The surface this nanobody covers on its target, a CdiI immunity protein domain-containing protein, is formed by two helical stretches, a short strand and a loop. It mixes aromatic and aliphatic side chains with charged groups and exposed backbone. The structures and effects on binding described here come from a prediction model, so they are presumably sensible estimates, but none has been measured.

Target sequence: MGASIFFRRDETIEKPEDRLTSAFIHSSYWDALGDLLDAVFLPDYPQLHEIIKSEEGEYLKFYSFIELDKADFNHAVKLIRDYIAKQQNPTKWQQMANVVWEDVAKPYIIQDKRYQPD

Starting nanobody: EVQLVESGGGVVQPGGSLRLSCAASGFTISEYDMSWVRQAPGKGPEWVSSILPEYGLKLYADSVKGRFTISRDNSKNTLYLQMNSLRPEDTALYYCARDGEPDRNSDFNVDLDHSSQGTLVTVSS

Predicted starting complex, target first:
């Protein structure tokens, strides 16, 4: 079925349905993205991993960038970008994660108020 | 009930182009992961490209990236593969298929019960 990626929540927006910026994707693409997040963060950045791919999110089927402060947000985004750029001959499964990041997630990421292009 | 009928194969010189078509009936193409697969003489089947239902995301085998483009026309329930800059190693039987469940451990996850019979593409000088 499907699962979510939460990017930000802005309580200043008048319509409640517009406060949450998120994407909803097929569960297989969500699983592939999860493997990417594990590969990127678990070795050296378990605290970022725990925020983005939390136990609660695994149970309720979401990953979340909402709780990252500006520094951690930009660090996580850079780490994902750099990891994808270093992949050699990614498998179909890995490509599924990469295109979800590039074509589904990144459009929301680059418009986020926290985002600071390097 | 489910049928996939491909066309567009043939003989072409290196550097040439071909466009394969795959017309679907019995199901709605935009609701499934759809793939092109090829099988060269003496080799096993090789995944070439996929187009995914949500967001129209497109995946390509490393060997064809930048040269091939997958697309679909939902109004005609038809899948396409535009093949440019063809090389002799692209010679194969090409078929389209509806994918089964994505597999963490394999690039080849097509549902063979829902695939076309294949069209031959020969790239030779």
């Amino acid at each position: 079925m499907g699962a979510s990626i939460f990017f930000r929540r802005d309580e200043t927006i008048e319509k409640p349905e517009d406060r949450l910026t998120s994407a909803f994707i097929h569960s297989s693409y969500w699983d592939a993205l999860g493997d990417l997040l594990d590969a990127v963060f678990l070795p050296d950045y378990p605290q970022l991993h725990e925020i983005i791919k939390s136990e609660e999110g695994e149970y309720l089927k979401f990953y979340s960038f909402i709780e990252l402060d500006k520094a951690d947000f930009n660090h996580a985004v850079k780490l994902i970008r750099d990891y994808i750029a270093k992949q050699q001959n990614p498998t179909k499964w890995q490509q599924m994660a990469n295109v979800v990041w590039e074509d589904v997630a990144k459009p929301y990421i680059i418009q986020d108020k926290r985002y600071q292009p390097d | 009930e489910v049928q996939l009928v491909e066309s567009g194969g043939g003989v072409v010189q290196p550097g040439g182009s071909l466009r394969l078509s795959c017309a679907a009936s019995g199901f709605t193409i935009s609701e499934y992961d759809m793939s092109w697969v090829r099988q060269a003489p003496g080799k096993g089947p090789e995944w070439v490209s996929s187009i995914l239902p949500e967001y129209g995301l497109k995946l390509y085998a490393d060997s064809v990236k930048g040269r091939f483009t997958i697309s679909r026309d939902n109004s005609k329930n038809t899948l396409y593969l535009q093949m440019n800059s063809l090389r002799p190693e692209d010679t194969a039987l090409y078929y389209c298929a509806r994918d089964g469940e994505p597999d963490r451990n394999s690039d080849f996850n097509v549902d063979l019960d829902h695939s076309s019979q294949g069209t031959l593409v020969t790239v030779s000088s």

On the target, the strand spans A23 to H26, one helical stretch carries S28, Y29 and D35, and the loop N89 to T91 leads into the other, K92 to V104. Numbering runs sequentially along each chain and follows no antibody scheme. Each variant is made from and compared with the incumbent, the best design so far.

## Variant 1: L59V

Binder L59 rests against target K92, Q95, M96 and V99. Shortening it to valine greatly reduces predicted binding, so the starting design remains the incumbent. V59 keeps the other partners but no longer reaches K92, and elsewhere binder D33 loses its hydrogen bond to target Y29. Leucine's extra length probably helps seat the binder along the helix.

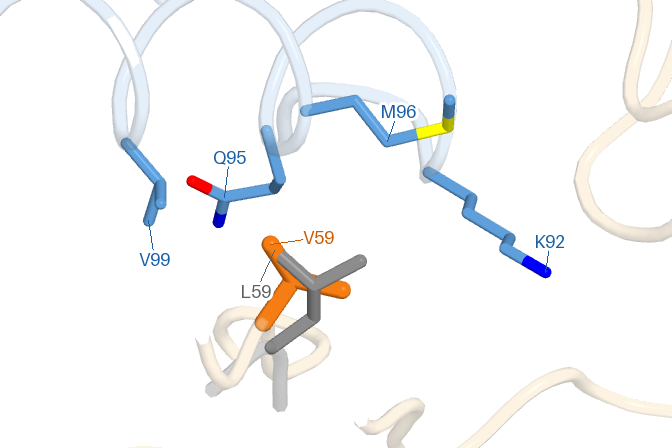
L59V beside target K92, Q95, M96 and V99, with the old side chain in gray, the new one in orange and target residues in blue. Each close-up shows one of several predicted models, with close polar atoms joined by dashes; the text goes by what most predictions agree on, which may be fewer bonds.

## Variant 2: D99K

This mutation reverses the charge of binder D99, which forms a salt bridge with target K92. The variant comes out far behind in the prediction. It cannot be placed reliably on the target, plausibly because an attractive ion pair has become two positive charges facing each other.

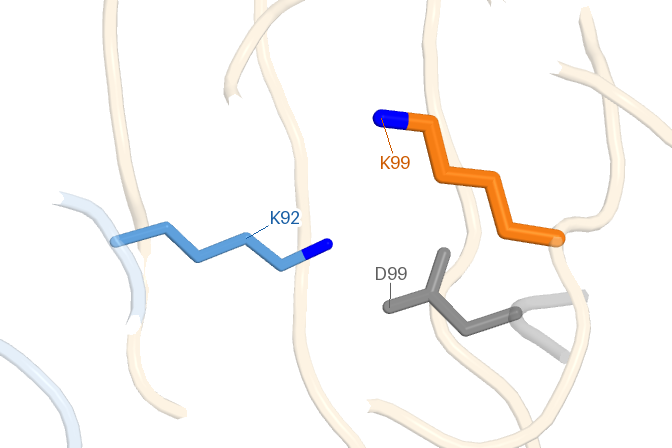
The binder mutation D99K next to target K92.

## Variant 3: Y55G, D103T, L112I

Binder Y55 lies against target V104, binder D103 grazes target W93, and binder L112 makes no lasting contact. With all three mutated, the design is predicted to bind much more weakly, and its bound position is uncertain. Trading an aromatic ring for flexible glycine is a natural suspect, but the mutations are not separated here.

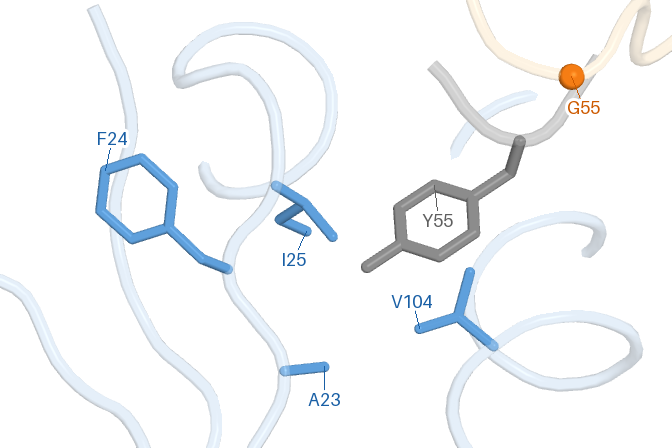
Y55G with target A23, F24, I25 and V104.

## Variant 4: D33I

Isoleucine replaces binder D33, a hydrogen-bond partner of target Y29. The mutation is predicted to be very harmful. I33 finds no stable partner, and target K92 loses its hydrogen bonds with binder S50 and N109, along with its packing against binder D107. The cost may lie in disturbing the polar surroundings of that lysine.

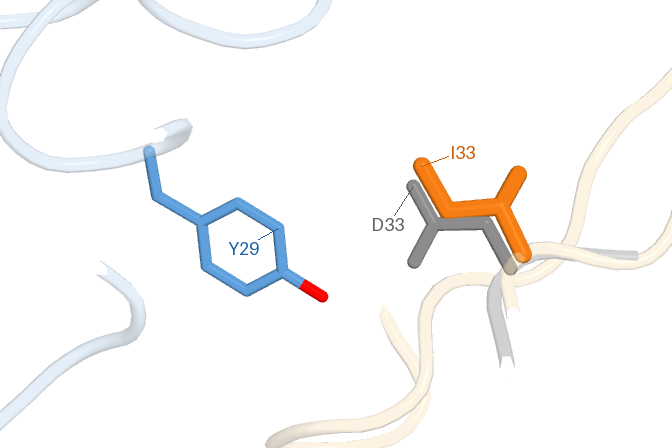
D33I beside target Y29.

## Variant 5: E54D, Y55K, L59H, P102D

In the incumbent, E54 hydrogen-bonds to the backbone of target H26, Y55 and L59 lie along the target helix from K92 to V104, and P102 nestles against target S28, W93 and M96. Predicted binding is sharply reduced by the four mutations, and no dependable complex emerges. Three of them put charged or polar groups at packing positions, where shedding water is likely to be costly.

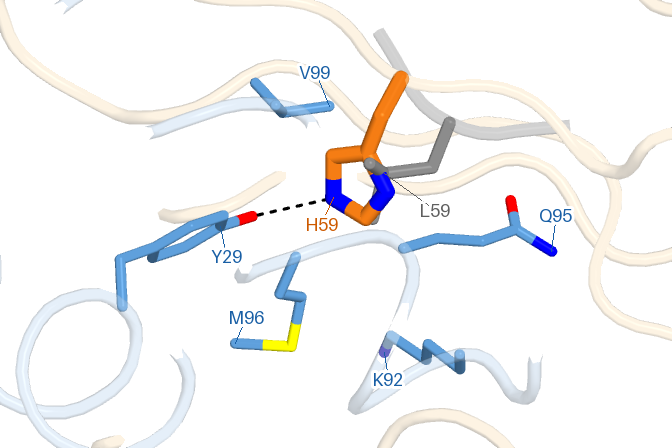
L59H among target Y29, K92, Q95, M96 and V99.

## Variant 6: E54Q, L57K, D99S, D107S

Binder E54 bonds to the target's H26 backbone, and L57 touches target V99 and D103. Binder D99 and D107 both engage target K92, with D107 also meeting T91. This combination falls far behind in the prediction. There is no trustworthy arrangement to inspect, but removing two acids from around the lysine could explain the loss. No individual mutation can be judged from it.

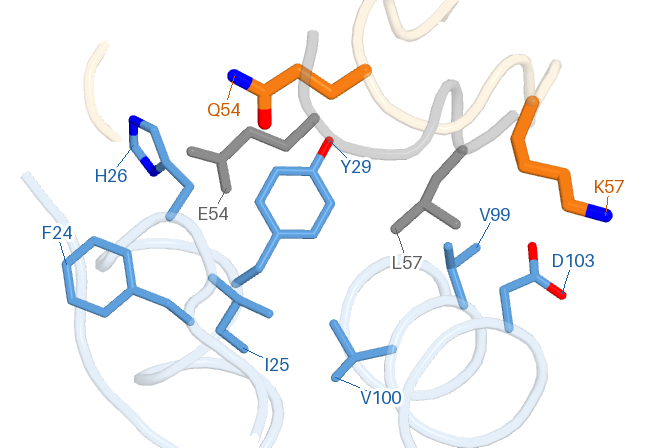
L57K and E54Q with target F24, I25, H26, Y29, V99, V100 and D103.

## Variant 7: E54Q

Here only binder E54, the partner of the target's H26 backbone, changes, from acid to amide. The variant is predicted to bind more tightly and becomes the incumbent.

Q54 hydrogen-bonds to the backbone of both F24 and H26 on the target, lies against I25 and Y29, and bonds to Y29 through its own backbone. Binder D33 gives up its bond to Y29, which is evidently dispensable here. An amide can donate as well as accept hydrogen bonds, which probably suits an exposed strand better than a carboxylate does. The same mutation was present in variant 6, showing how a group can conceal a useful member.

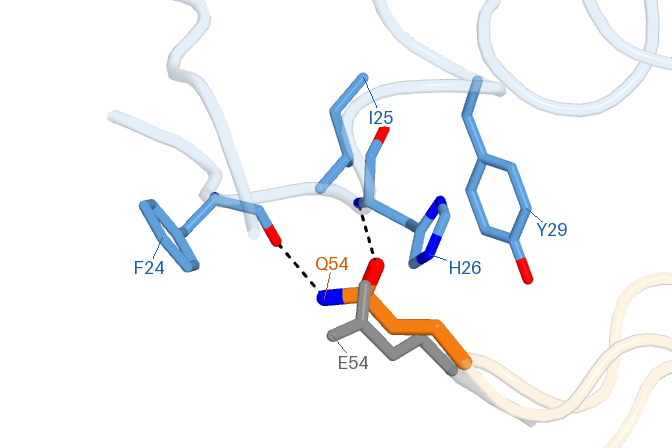
E54Q against target F24, I25, H26 and Y29.

## Variant 8: E101Y, D103T, D107G, F108N

These mutations lie in the binder's long third binding loop. E101 and F108 have no persistent partners, D103 brushes target W93, and D107 touches target T91 and K92, bonding to the latter's backbone. Together they improve predicted binding, and all four are carried forward.

Y101 now covers target H26, S28 and Y29. N108 takes over the bond to the K92 backbone, while G107 and T103 make only glancing contact. The gain may come from new packing, a reshaped loop or the removal of three negative charges.

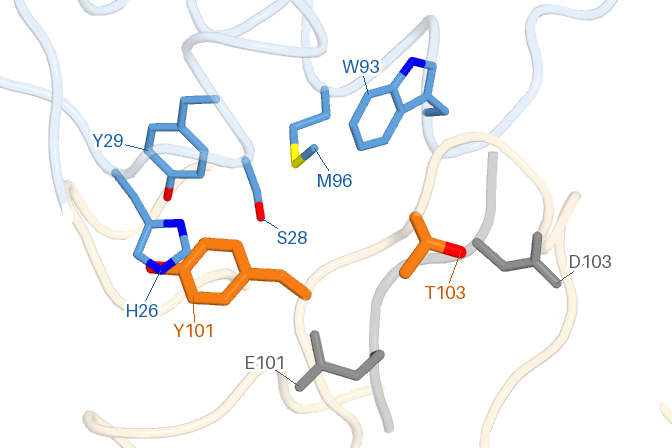
E101Y and D103T near target H26, S28, Y29, W93 and M96, with the old binder laid onto the new pose.

## Variant 9: L57N

Binder L57, now in contact with target Y29, V99, V100, D103 and V104, becomes the similarly sized but polar asparagine. Much weaker binding is predicted. N57 gains a hydrogen bond to target D103 but packs only against V99, and binder Q54 loses its hold on target F24 and I25. A new hydrogen bond apparently cannot repay the loss of hydrophobic cover over this valine-rich patch.

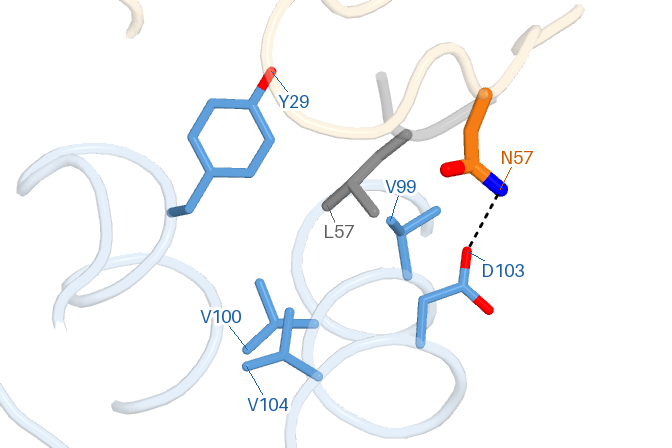
L57N with target Y29, V99, V100, D103 and V104.

## Variant 10: Y55I

In the incumbent, Y55 hydrogen-bonds to the backbone of target F24 and leans on target V104. Isoleucine here is predicted to be severely harmful, leaving no well-defined binding mode. Hydrophobicity alone seems insufficient, since isoleucine lacks tyrosine's reach, flat ring and hydroxyl. The loss of this tyrosine may also account for variants 3 and 5.

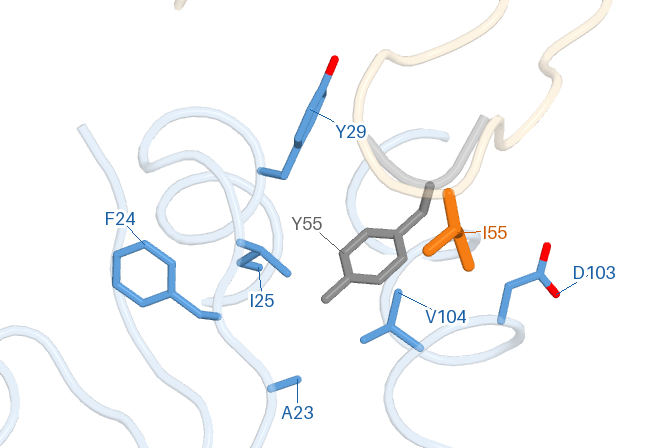
Y55I with target A23, F24, I25, Y29, D103 and V104.

## Variant 11: Q54H, Y101W, G107N, N108R

Binder Q54 and Y101 contact the target between F24 and Y29, while G107 skims target K92 and N108 bonds to its backbone. Enlarging all four puts the variant far behind in the prediction, with no reliable docking geometry. Crowding is one possible cause, and repulsion between the new arginine and K92 is another.

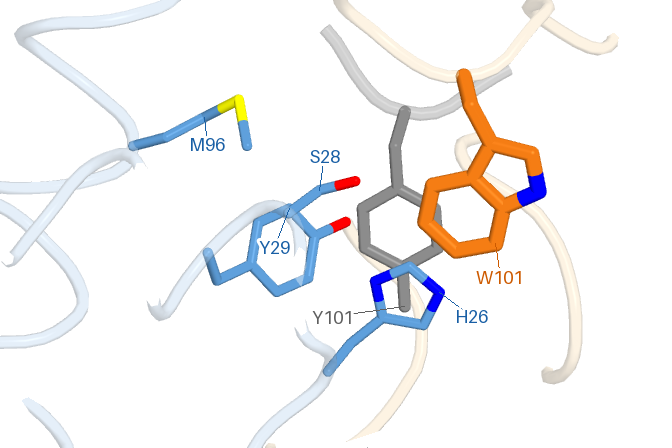
Y101W beside target H26, S28, Y29 and M96.

## Variant 12: Q54E, Y101E, T103D

Three binder positions return to their starting acids: Q54 on the target strand, Y101 over target H26, S28 and Y29, and T103 at the edge of target W93. Predicted binding drops steeply. E54 loses the strand hydrogen bonds and only grazes Y29, while E101 exchanges its packing for a hydrogen bond to S28. Together with variant 7, this suggests that the strand prefers a neutral partner at position 54, though the other acids may contribute.

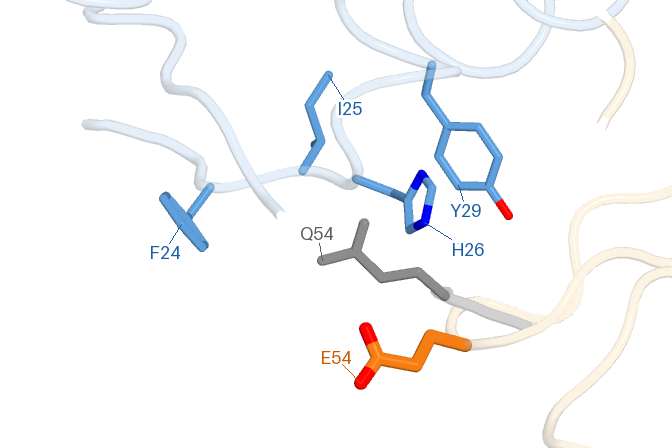
Q54E against target F24, I25, H26 and Y29.

## Variant 13: V110Q

Glutamine replaces binder V110, which has only marginal contact with target K92. The design is predicted to bind more weakly, though the loss is smaller than the earlier ones. Q110 makes no sustained contact. Around K92, binder D33 gains a salt bridge and S50 a hydrogen bond, while the bond from the N109 backbone disappears. These mixed changes do not clearly explain the result, although valine may help shape the loop.

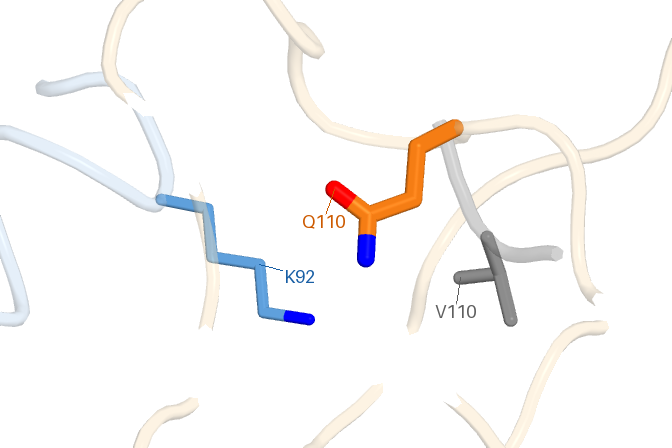
V110Q near target K92.

## Variant 14: I29F, E31D, G100K

None of the binder residues I29, E31 and G100 consistently touches the target. Mutating them leaves predicted binding essentially unchanged, and the incumbent from variant 8 stays. The new side chains also find no partners, which probably explains why even substantial changes in size and charge are tolerated.

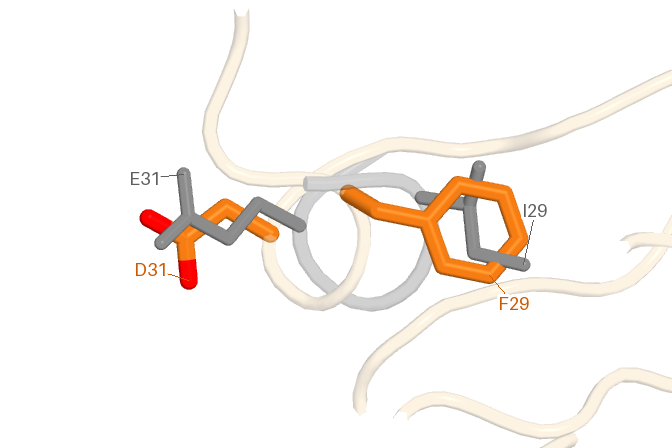
I29F and E31D on the binder, with no target residue close enough to be drawn.

## Variant 15: S50G, L52V, R104Y, N108S

Binder S50 lightly touches target K92, and N108 bonds to that lysine's backbone. Binder L52 sits against target Y29 and M96, while R104 forms a salt bridge with target D35 and lies on W93. The set is predicted to be highly harmful and yields no convincing placement. Tyrosine cannot replace the ion pair, and three smaller side chains may leave gaps, but the share of each is unknown.

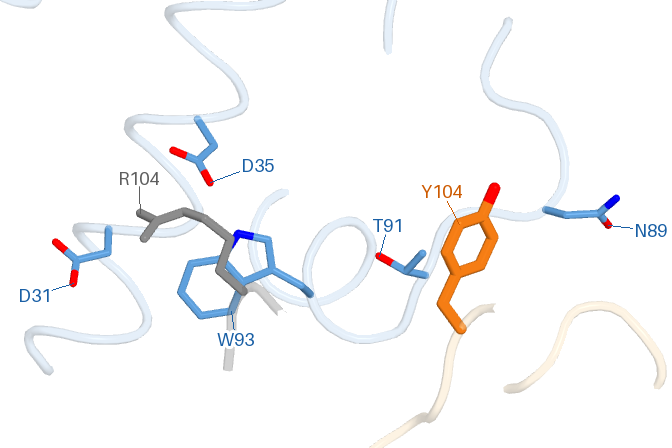
R104Y near target D31, D35, N89, T91 and W93, with the variant laid onto the earlier design's pose.

## Variant 16: K58R, Y101M, S106G

Binder K58 just reaches target V99, Y101 covers target H26, S28 and Y29, and S106 has no regular partner. This variant comes out ahead in the prediction and takes over as incumbent.

Each new residue has much the same contacts as its predecessor. Elsewhere, binder D62 engages target N89 and binder P102 gains packing against W93, while binder L59 loses touch with K92. The mutated sites do not explain the gain directly, but greater flexibility might let the loop settle differently.

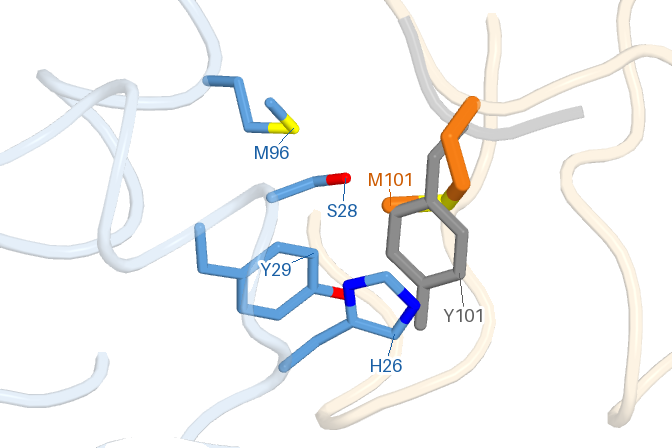
Y101M beside target H26, S28, Y29 and M96.

## Variant 17: M101V

Binder M101, lying across target H26, S28 and Y29, is shortened to valine. The mutation is predicted to be harmless but no real help, so methionine is kept. V101 merely brushes S28, while binder Y55 gains contact with target I25 and L59 regains K92. Either these shifts compensate, or extensive packing at position 101 matters less than its appearance suggests.

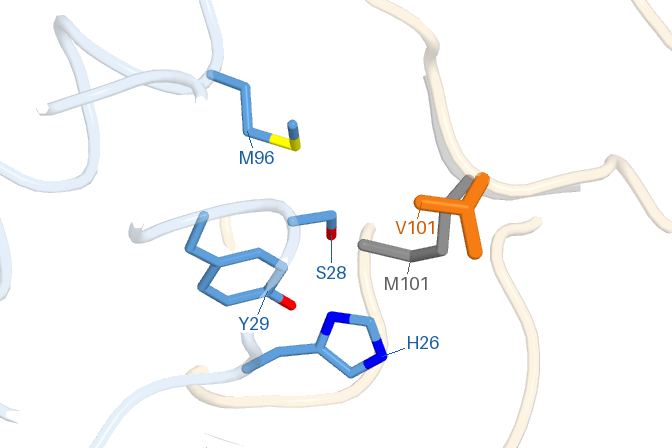
M101V beside target H26, S28, Y29 and M96.

## The resulting design and what the target wants

The best design overall is variant 16, predicted to bind far more tightly than the starting nanobody. Relative to the start, it carries E54Q, K58R, E101M, D103T, S106G, D107G and F108N.

Final sequence: EVQLVESGGGVVQPGGSLRLSCAASGFTISEYDMSWVRQAPGKGPEWVSSILPQYGLRLYADSVKGRFTISRDNSKNTLYLQMNSLRPEDTALYYCARDGMPTRNGGNNVDLDHSSQGTLVTVSS

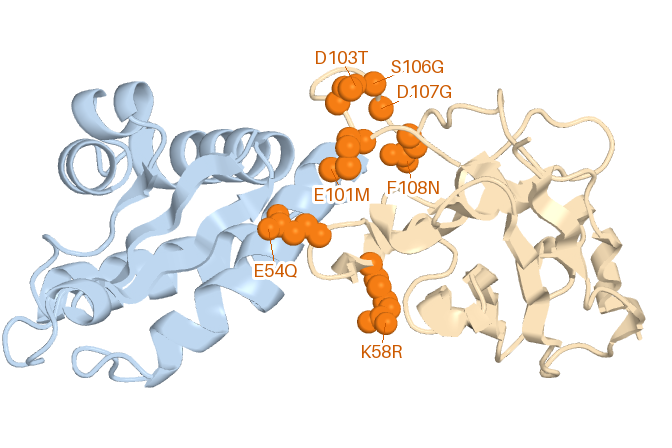
The whole final complex, with the target in pale blue, the binder in pale orange and side chains that differ from the start as orange spheres.

Along the target strand, the predictions favor neutral side chains that can hydrogen-bond to backbone: glutamine at binder position 54 and tyrosine at 55. Over the helical face bearing target Q95, V99 and V100, they favor leucine at binder positions 57 and 59. Target K92 calls for an acid at binder position 99 and a polar neighborhood, including backbone bonds that involve binder N108 and N109. Binder D33 and V110 also appear worth keeping despite their limited direct contact.

Binder L52 and P102 supply nonpolar packing around target M96, and R104 pairs with target D35, although these three are changed only in groups. Position 101 accepts methionine or valine about equally, and positions 29, 31 and 100 tolerate the substitutions tried. The predictions disfavor an acid at 54, loss of the tyrosine at 55, a polar residue at 57, a shorter one at 59 and a positive charge at 99 facing the target's lysine.